# Designing a minibinder for an HTH merR-type protein

The target is an HTH merR-type domain-containing protein from Pseudomonadota.

Target sequence: MSKTYSISELANEFDLTTRSIRFYEDQELLHPTRRGQTRVYSSKDRVRLKLTIRGKRLGFSLAEIRELFELWDETRSGSKSSCI

Starting binder: SEEAERRRVRRLIDRVNYFIALVQEGIAQGYNLEPLLRIVRVLKRHAKRFKKHVKNPELRAKVDELLRQLDRLERTLKRKLREQEREEAAQ

Folding the sequences together gives this model.
């Protein structure tokens, strides 16, 4: 269940540039870890990227999407991880 | 066009229903209620903003139904938060 993704895999899956994915990381929508110099994206990051793309299509701003992700994380505060 | 508008409304309803189900599950699982209420409020603001750009009356009515669902969920969360606060004050 701990599948991870490279930036290239995500870019290919969602038809995005790697620059776009790094931009979403800069906006705190994605939180990859590092393995050496390489970004490693989790299944949670993949779900959040998908939700970001879909939310933008529906007119949510990136700030609103970030707020929703932050609020969802707050529902589970106490260090439990979630797939969203 | 009307077909494009209908597709946009369907996507909105599907996406918001997905979040409603997540919030309802969060209530059942005992998640922190305050951020759940704030999520509902973000969804309401967006749906209200979206509705302003919907011209077809039938489609606007569908968004209104969604807004009523969100209102009911918000009232449920407010009630549960008041109950939680009373319990905490009694300790």
């Amino acid at each position: 269940m701990s599948k991870t993704y490279s930036i290239s895999e995500l870019a290919n899956e969602f038809d995005l540039t790697t620059r776009s994915i790094r931009f979403y990381e800069d906006q705190e929508l994605l939180h990859p870890t590092r393995r050496g110099q390489t970004r490693v994206y989790s299944s949670k990051d993949r779900v959040r990227l998908k939700l970001t793309i879909r939310g933008k299509r529906l007119g949510f701003s990136l700030a609103e999407i970030r707020e929703l992700f932050e609020l969802w994380d707050e529902t589970r505060s106490g260090s439990k991880s979630s797939c969203i | 066009s009307e077909e494009a508008e209908r597709r946009r409304v369907r996507r909105l309803i599907d996406r918001v229903n997905y979040f409603i189900a997540l919030v309802q599950e969060g209530i059942a699982q005992g998640y922190n209620l305050e951020p759940l209420l704030r999520i509902v409020r973000v969804l309401k603001r967006h749906a209200k903003r979206f509705k302003k750009h919907v011209k077809n009356p039938e489609l606007r009515a569908k968004v209104d139904e969604l807004l009523r669902q969100l209102d009911r969920l918000e009232r449920t969360l407010k009630r549960k938060l008041r109950e939680q606060e009373r319990e905490e004050a009694a300790q």

None of these binders has been made or assayed, so all structures and outcomes are computed predictions.

## The binder's loop and second helix

Problem: How does a variant with Y31E in the loop and L43Y in helix 2 compare with the starting baseline?

Solution: It ranks far worse, with no reliable binding pose. Baseline Y31 rests against target W72, T75 and R76 and hydrogen-bonds to R76, while L43 grazes target F60. Glutamate may suit this partly nonpolar patch poorly, or tyrosine may crowd position 43.

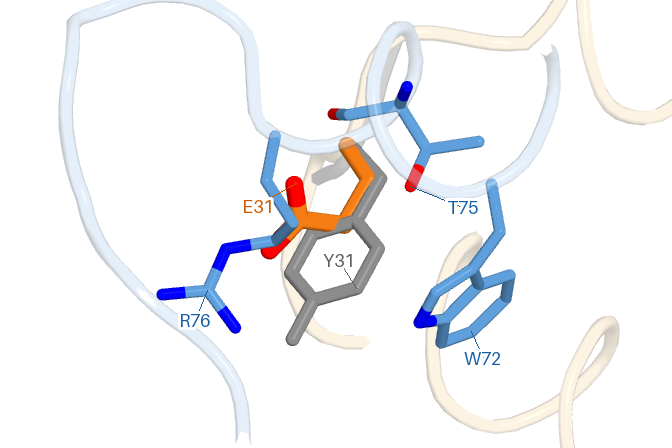
Y31E beside target W72, T75 and R76, with the old side chain gray, the new one orange and target residues blue. The close-ups each come from a single predicted structure, whose polar contacts are dashed; the text follows the consensus of the predictions, so the two can differ.

Problem: What about N32E in the loop with R45Q in helix 2?

Solution: This variant also ranks far worse and cannot be placed confidently. Binder N32 hydrogen-bonds to target S77 and the backbone of E74 and T75, whereas R45 only brushes target E67. Glutamate cannot donate hydrogen bonds as asparagine does, a plausible cause, though not an isolated one.

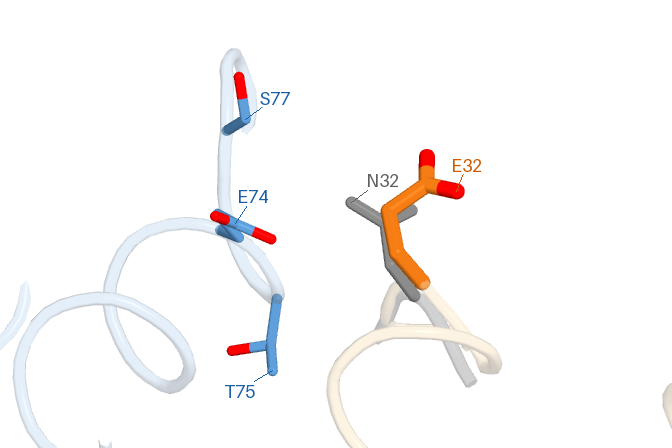
N32E beside target E74, T75 and S77.

## The two contacting helices and their link

Problem: What follows from L22M in helix 1 and H46A in helix 2?

Solution: The pair ranks better and becomes the baseline. M22 keeps leucine's contacts with target W72 and I84. A46 still touches target F60 but gives up histidine's hydrogen bond to the L58 backbone. Binder L43 now meets F60, and binder R49 hydrogen-bonds to the target's G59 backbone. The helix may seat differently, but neither mutation can take sole credit.

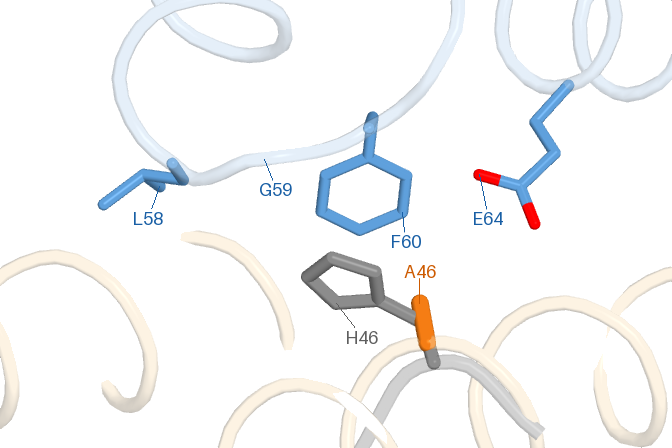
H46A beside target L58, G59, F60 and E64.

Problem: How do N32H and P35V fare, where the loop enters helix 2?

Solution: They rank far worse, leaving the pose uncertain. Baseline N32 hydrogen-bonds to the target backbone at E74 and T75, and P35 lies against target L71, E74 and T75. Changing the asparagine or the rigid proline may disturb the shape of this turn.

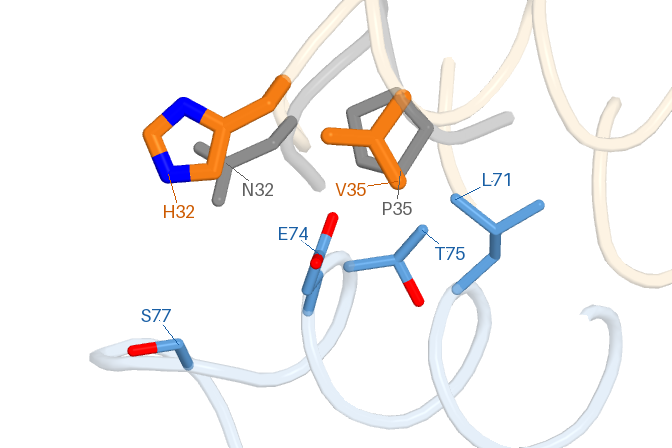
P35V and N32H beside target L71, E74, T75 and S77.

Problem: Where does M22N in helix 1 with R49L in helix 2 rank?

Solution: Far worse, and no dependable pose emerges. Polar asparagine replaces a methionine that touches hydrophobic target W72 and I84. Leucine can form neither R49's salt bridge to target E64 nor its hydrogen bond to G59. Either loss could be responsible.

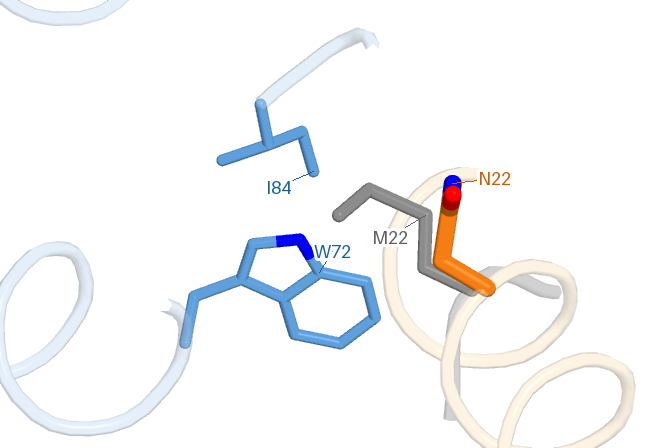
M22N beside target W72 and I84.

Problem: What happens with L36K and I39V, both in helix 2?

Solution: The variant ranks far worse, without a trustworthy pose. Baseline L36 touches target T75, and I39 nestles among target L68, L71 and W72. Lysine may bring charge into a sheltered spot, while the shorter valine may leave a gap.

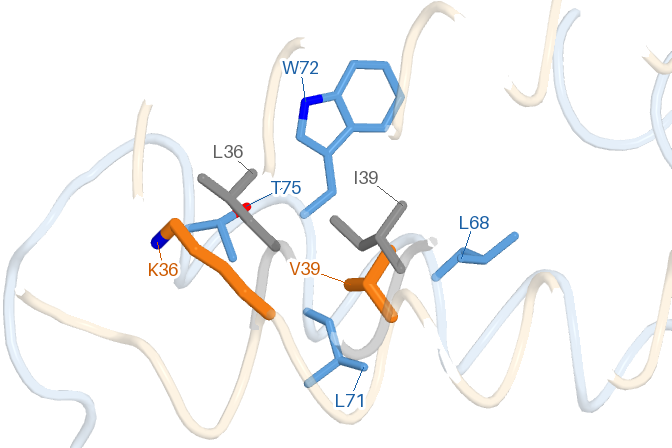
I39V and L36K beside target L68, L71, W72 and T75.

Problem: And Y18T in helix 1 with R49V in helix 2?

Solution: Again the ranking is far worse and the placement unreliable. Threonine removes the ring that meets target I84, and valine removes the arginine's polar links to target G59 and E64. Suspicion of position 49 grows, although both of its mutations have had partners.

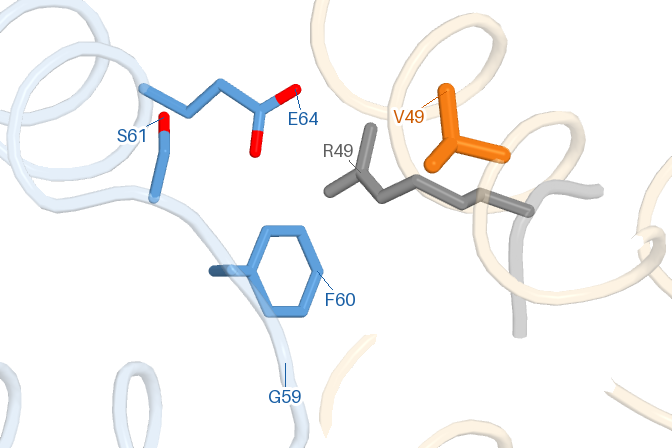
R49V beside target G59, F60, S61 and E64.

## Around target F60 and L68

Problem: How do A46I and F50H in helix 2 compare with the baseline?

Solution: They rank about the same and are not kept. I46 adds target E64 to alanine's F60 contact. H50 touches F60 and hydrogen-bonds to the backbone of target L58, which phenylalanine only skims. Binder L43 loses F60, however, so gains and losses may offset each other.

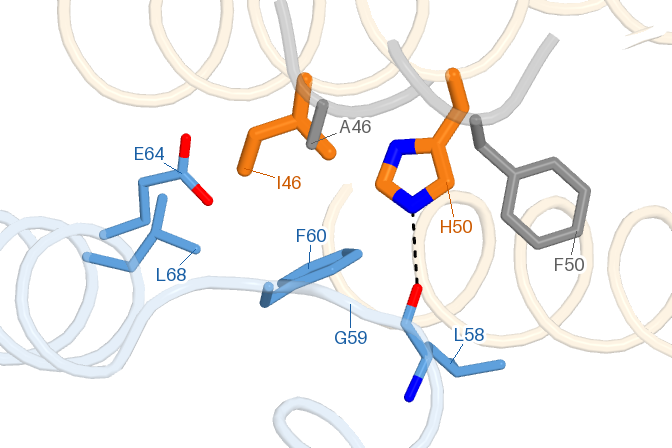
A46I and F50H beside target L58, G59, F60, E64 and L68.

Problem: What do L12F in helix 1 and V42I in helix 2 do?

Solution: Together they rank better, giving a new baseline. F12 settles against target L58 and F60, which leucine hardly reaches. I42 retains valine's neighbors, target E64, E67 and L68. Both larger hydrophobic side chains may fill space better, but their effects are not separated.

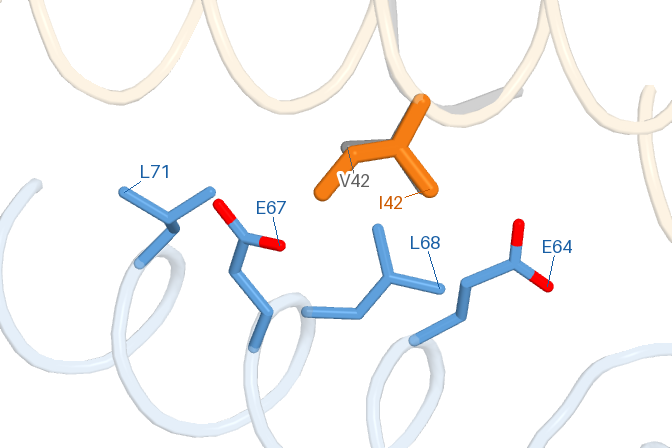
V42I beside target E64, E67, L68 and L71.

Problem: How does I39M in helix 2 fare alone?

Solution: It ranks worse. Methionine meets the same target L68, L71 and W72 as isoleucine, so the local contacts do not explain the drop. Farther away, binder F12 loses target L58, which may reflect a small shift in the pose.

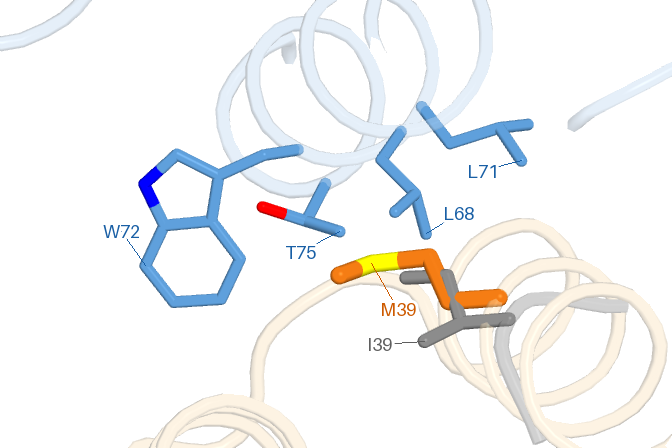
I39M beside target L68, L71, W72 and T75.

## Along the binder's second helix

Problem: What is the effect of L36F?

Solution: This single mutation ranks far worse and yields no convincing pose. Baseline L36 sits against target T75. Since the lysine variant also fares badly, the site probably suits a compact hydrophobic side chain, with little room for a ring.

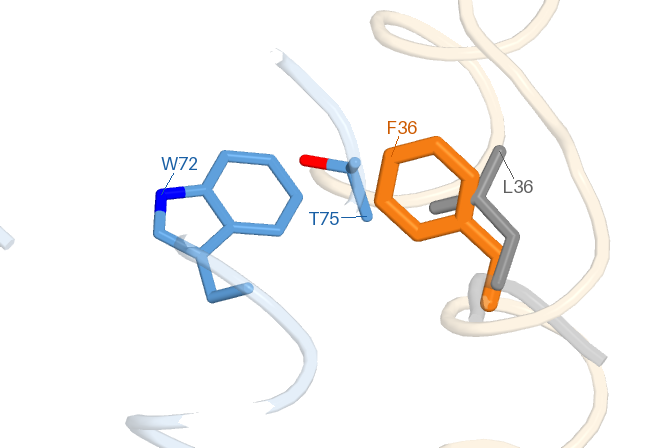
L36F beside target W72 and T75.

Problem: What does R49F do by itself?

Solution: The variant ranks far worse, with its pose unresolved. Like leucine and valine, phenylalanine cannot pair with target E64 or donate a hydrogen bond to the G59 backbone. With no partner mutation to blame, the likely lesson is that arginine's polar contacts help anchor the binder.

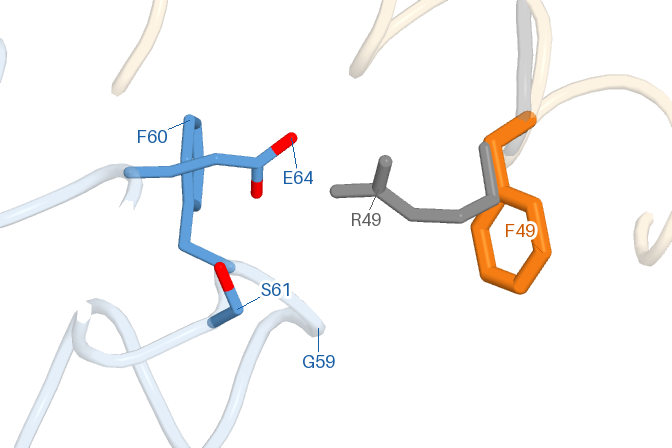
R49F beside target G59, F60, S61 and E64.

## Around target L58 and L68

Problem: Where does R15Y in helix 1 rank?

Solution: It ranks far better and is carried forward as the baseline. Arginine touches target L58 and R54, putting like charges close together. Tyrosine keeps those neighbors, adds target L51, G55 and F60, and hydrogen-bonds to the L51 backbone. An uncharged side chain plausibly suits this largely hydrophobic patch and relieves repulsion.

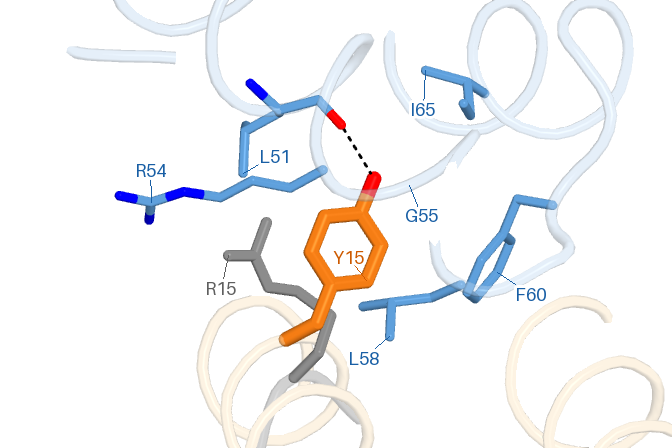
R15Y beside target L51, R54, G55, L58, F60 and I65.

Problem: What about Y15L with F19Y, also in helix 1?

Solution: The ranking barely moves, and the baseline stands. L15 keeps only target L58 and F60, while Y19 touches target L68 as phenylalanine does. Unless Y19 compensates, tyrosine's hydrogen bond at position 15 is dispensable. Replacing arginine with something uncharged and hydrophobic may be what counts.

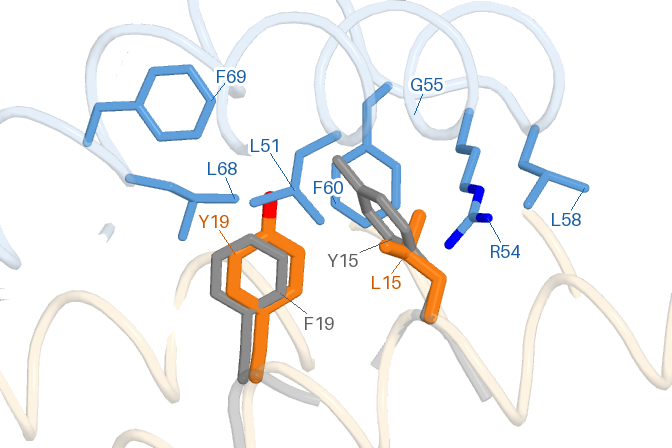
Y15L and F19Y beside target L51, R54, G55, L58, F60, L68 and F69.

Problem: How does I39M fare on the baseline containing Y15?

Solution: This time it ranks about the same, and isoleucine stays. M39 again meets target L68, L71 and W72, and binder I42 gains target E64. The mutation's cost seems to depend on the surrounding design, but it helps in neither setting.

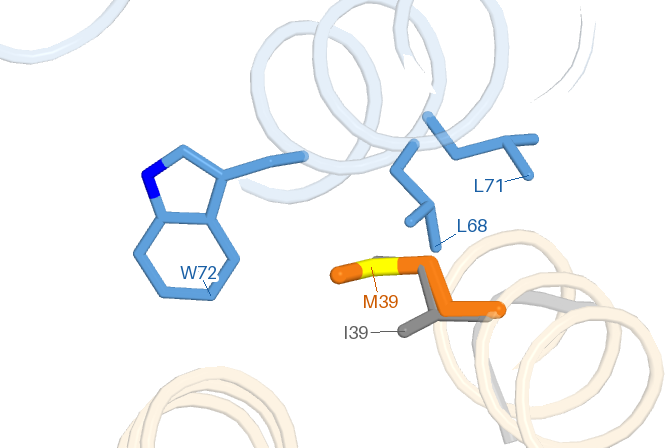
I39M beside target L68, L71 and W72.

## The edges of the interface

Problem: What comes of R8Y, early in helix 1?

Solution: The variant ranks level with the baseline and is set aside. Tyrosine preserves arginine's contact with target L58 and adds a hydrogen bond to the backbone of target R57. At an exposed edge, competition from water may leave such a bond worth little.

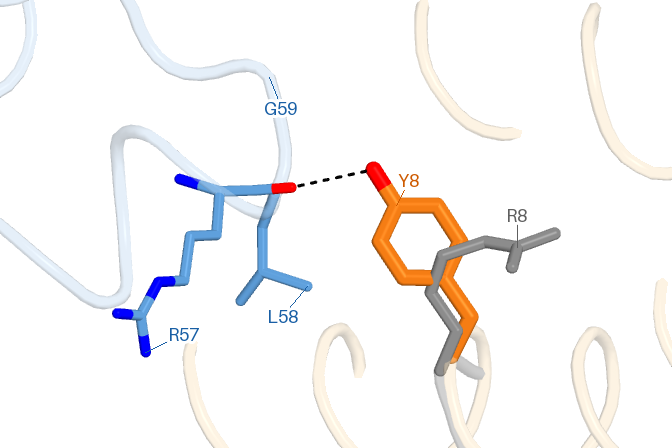
R8Y beside target R57, L58 and G59.

Problem: How do Y31L in the loop and A61R in helix 3 fare?

Solution: They rank much like the baseline, which is retained. L31 keeps target W72 and T75 but loses R76, and binder position 61 has no stable target contact either way. Set beside the glutamate variant, this suggests that hydrophobic character matters more than a ring at position 31.

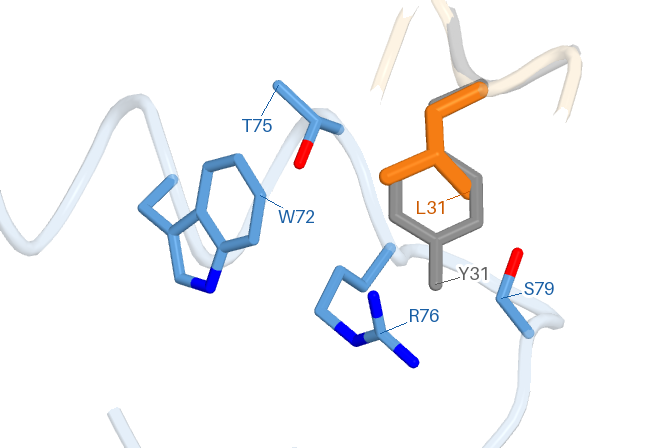
Y31L beside target W72, T75, R76 and S79.

## What the target wants

The best design carries L12F, R15Y, L22M, V42I and H46A. It ranks far better than the start, with a confidently predicted interface.

Final binder: SEEAERRRVRRFIDYVNYFIAMVQEGIAQGYNLEPLLRIVRILKRAAKRFKKHVKNPELRAKVDELLRQLDRLERTLKRKLREQEREEAAQ

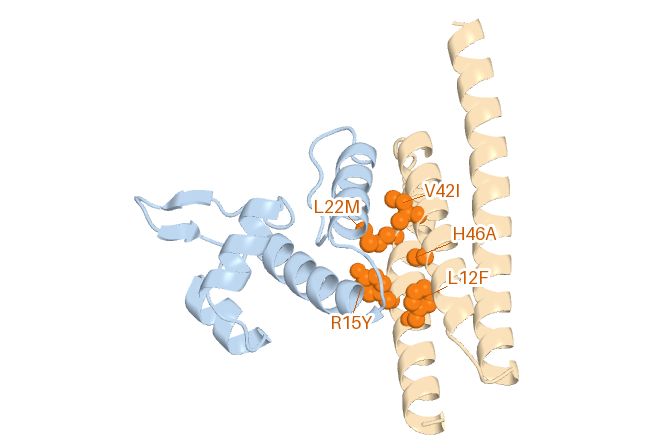
The final complex, with the target pale blue, the binder pale orange and side chains that differ from the start as orange spheres.

The predictions favor hydrophobic coverage of target L51, L58 and F60. The clearest gain comes at binder position 15, where tyrosine, or apparently leucine, is preferable to arginine. F12 and A46 adjoin this patch, though each arrives with a partner mutation.

Across target L68, L71, W72 and T75, they favor close-fitting nonpolar side chains: binder M22, L36, I39 and I42, with tyrosine or leucine at 31. Binder R49 supplies the polar anchor to target E64 and G59, and N32 and P35 are best left in place at the turn.

The predictions argue against a ring at binder position 36, a hydrophobic replacement for R49 and a positive charge at 15. Less certainly, because the evidence comes from paired mutations, they also discourage charge at 31, 32 or 36 and shorter side chains at 18, 22 or 39.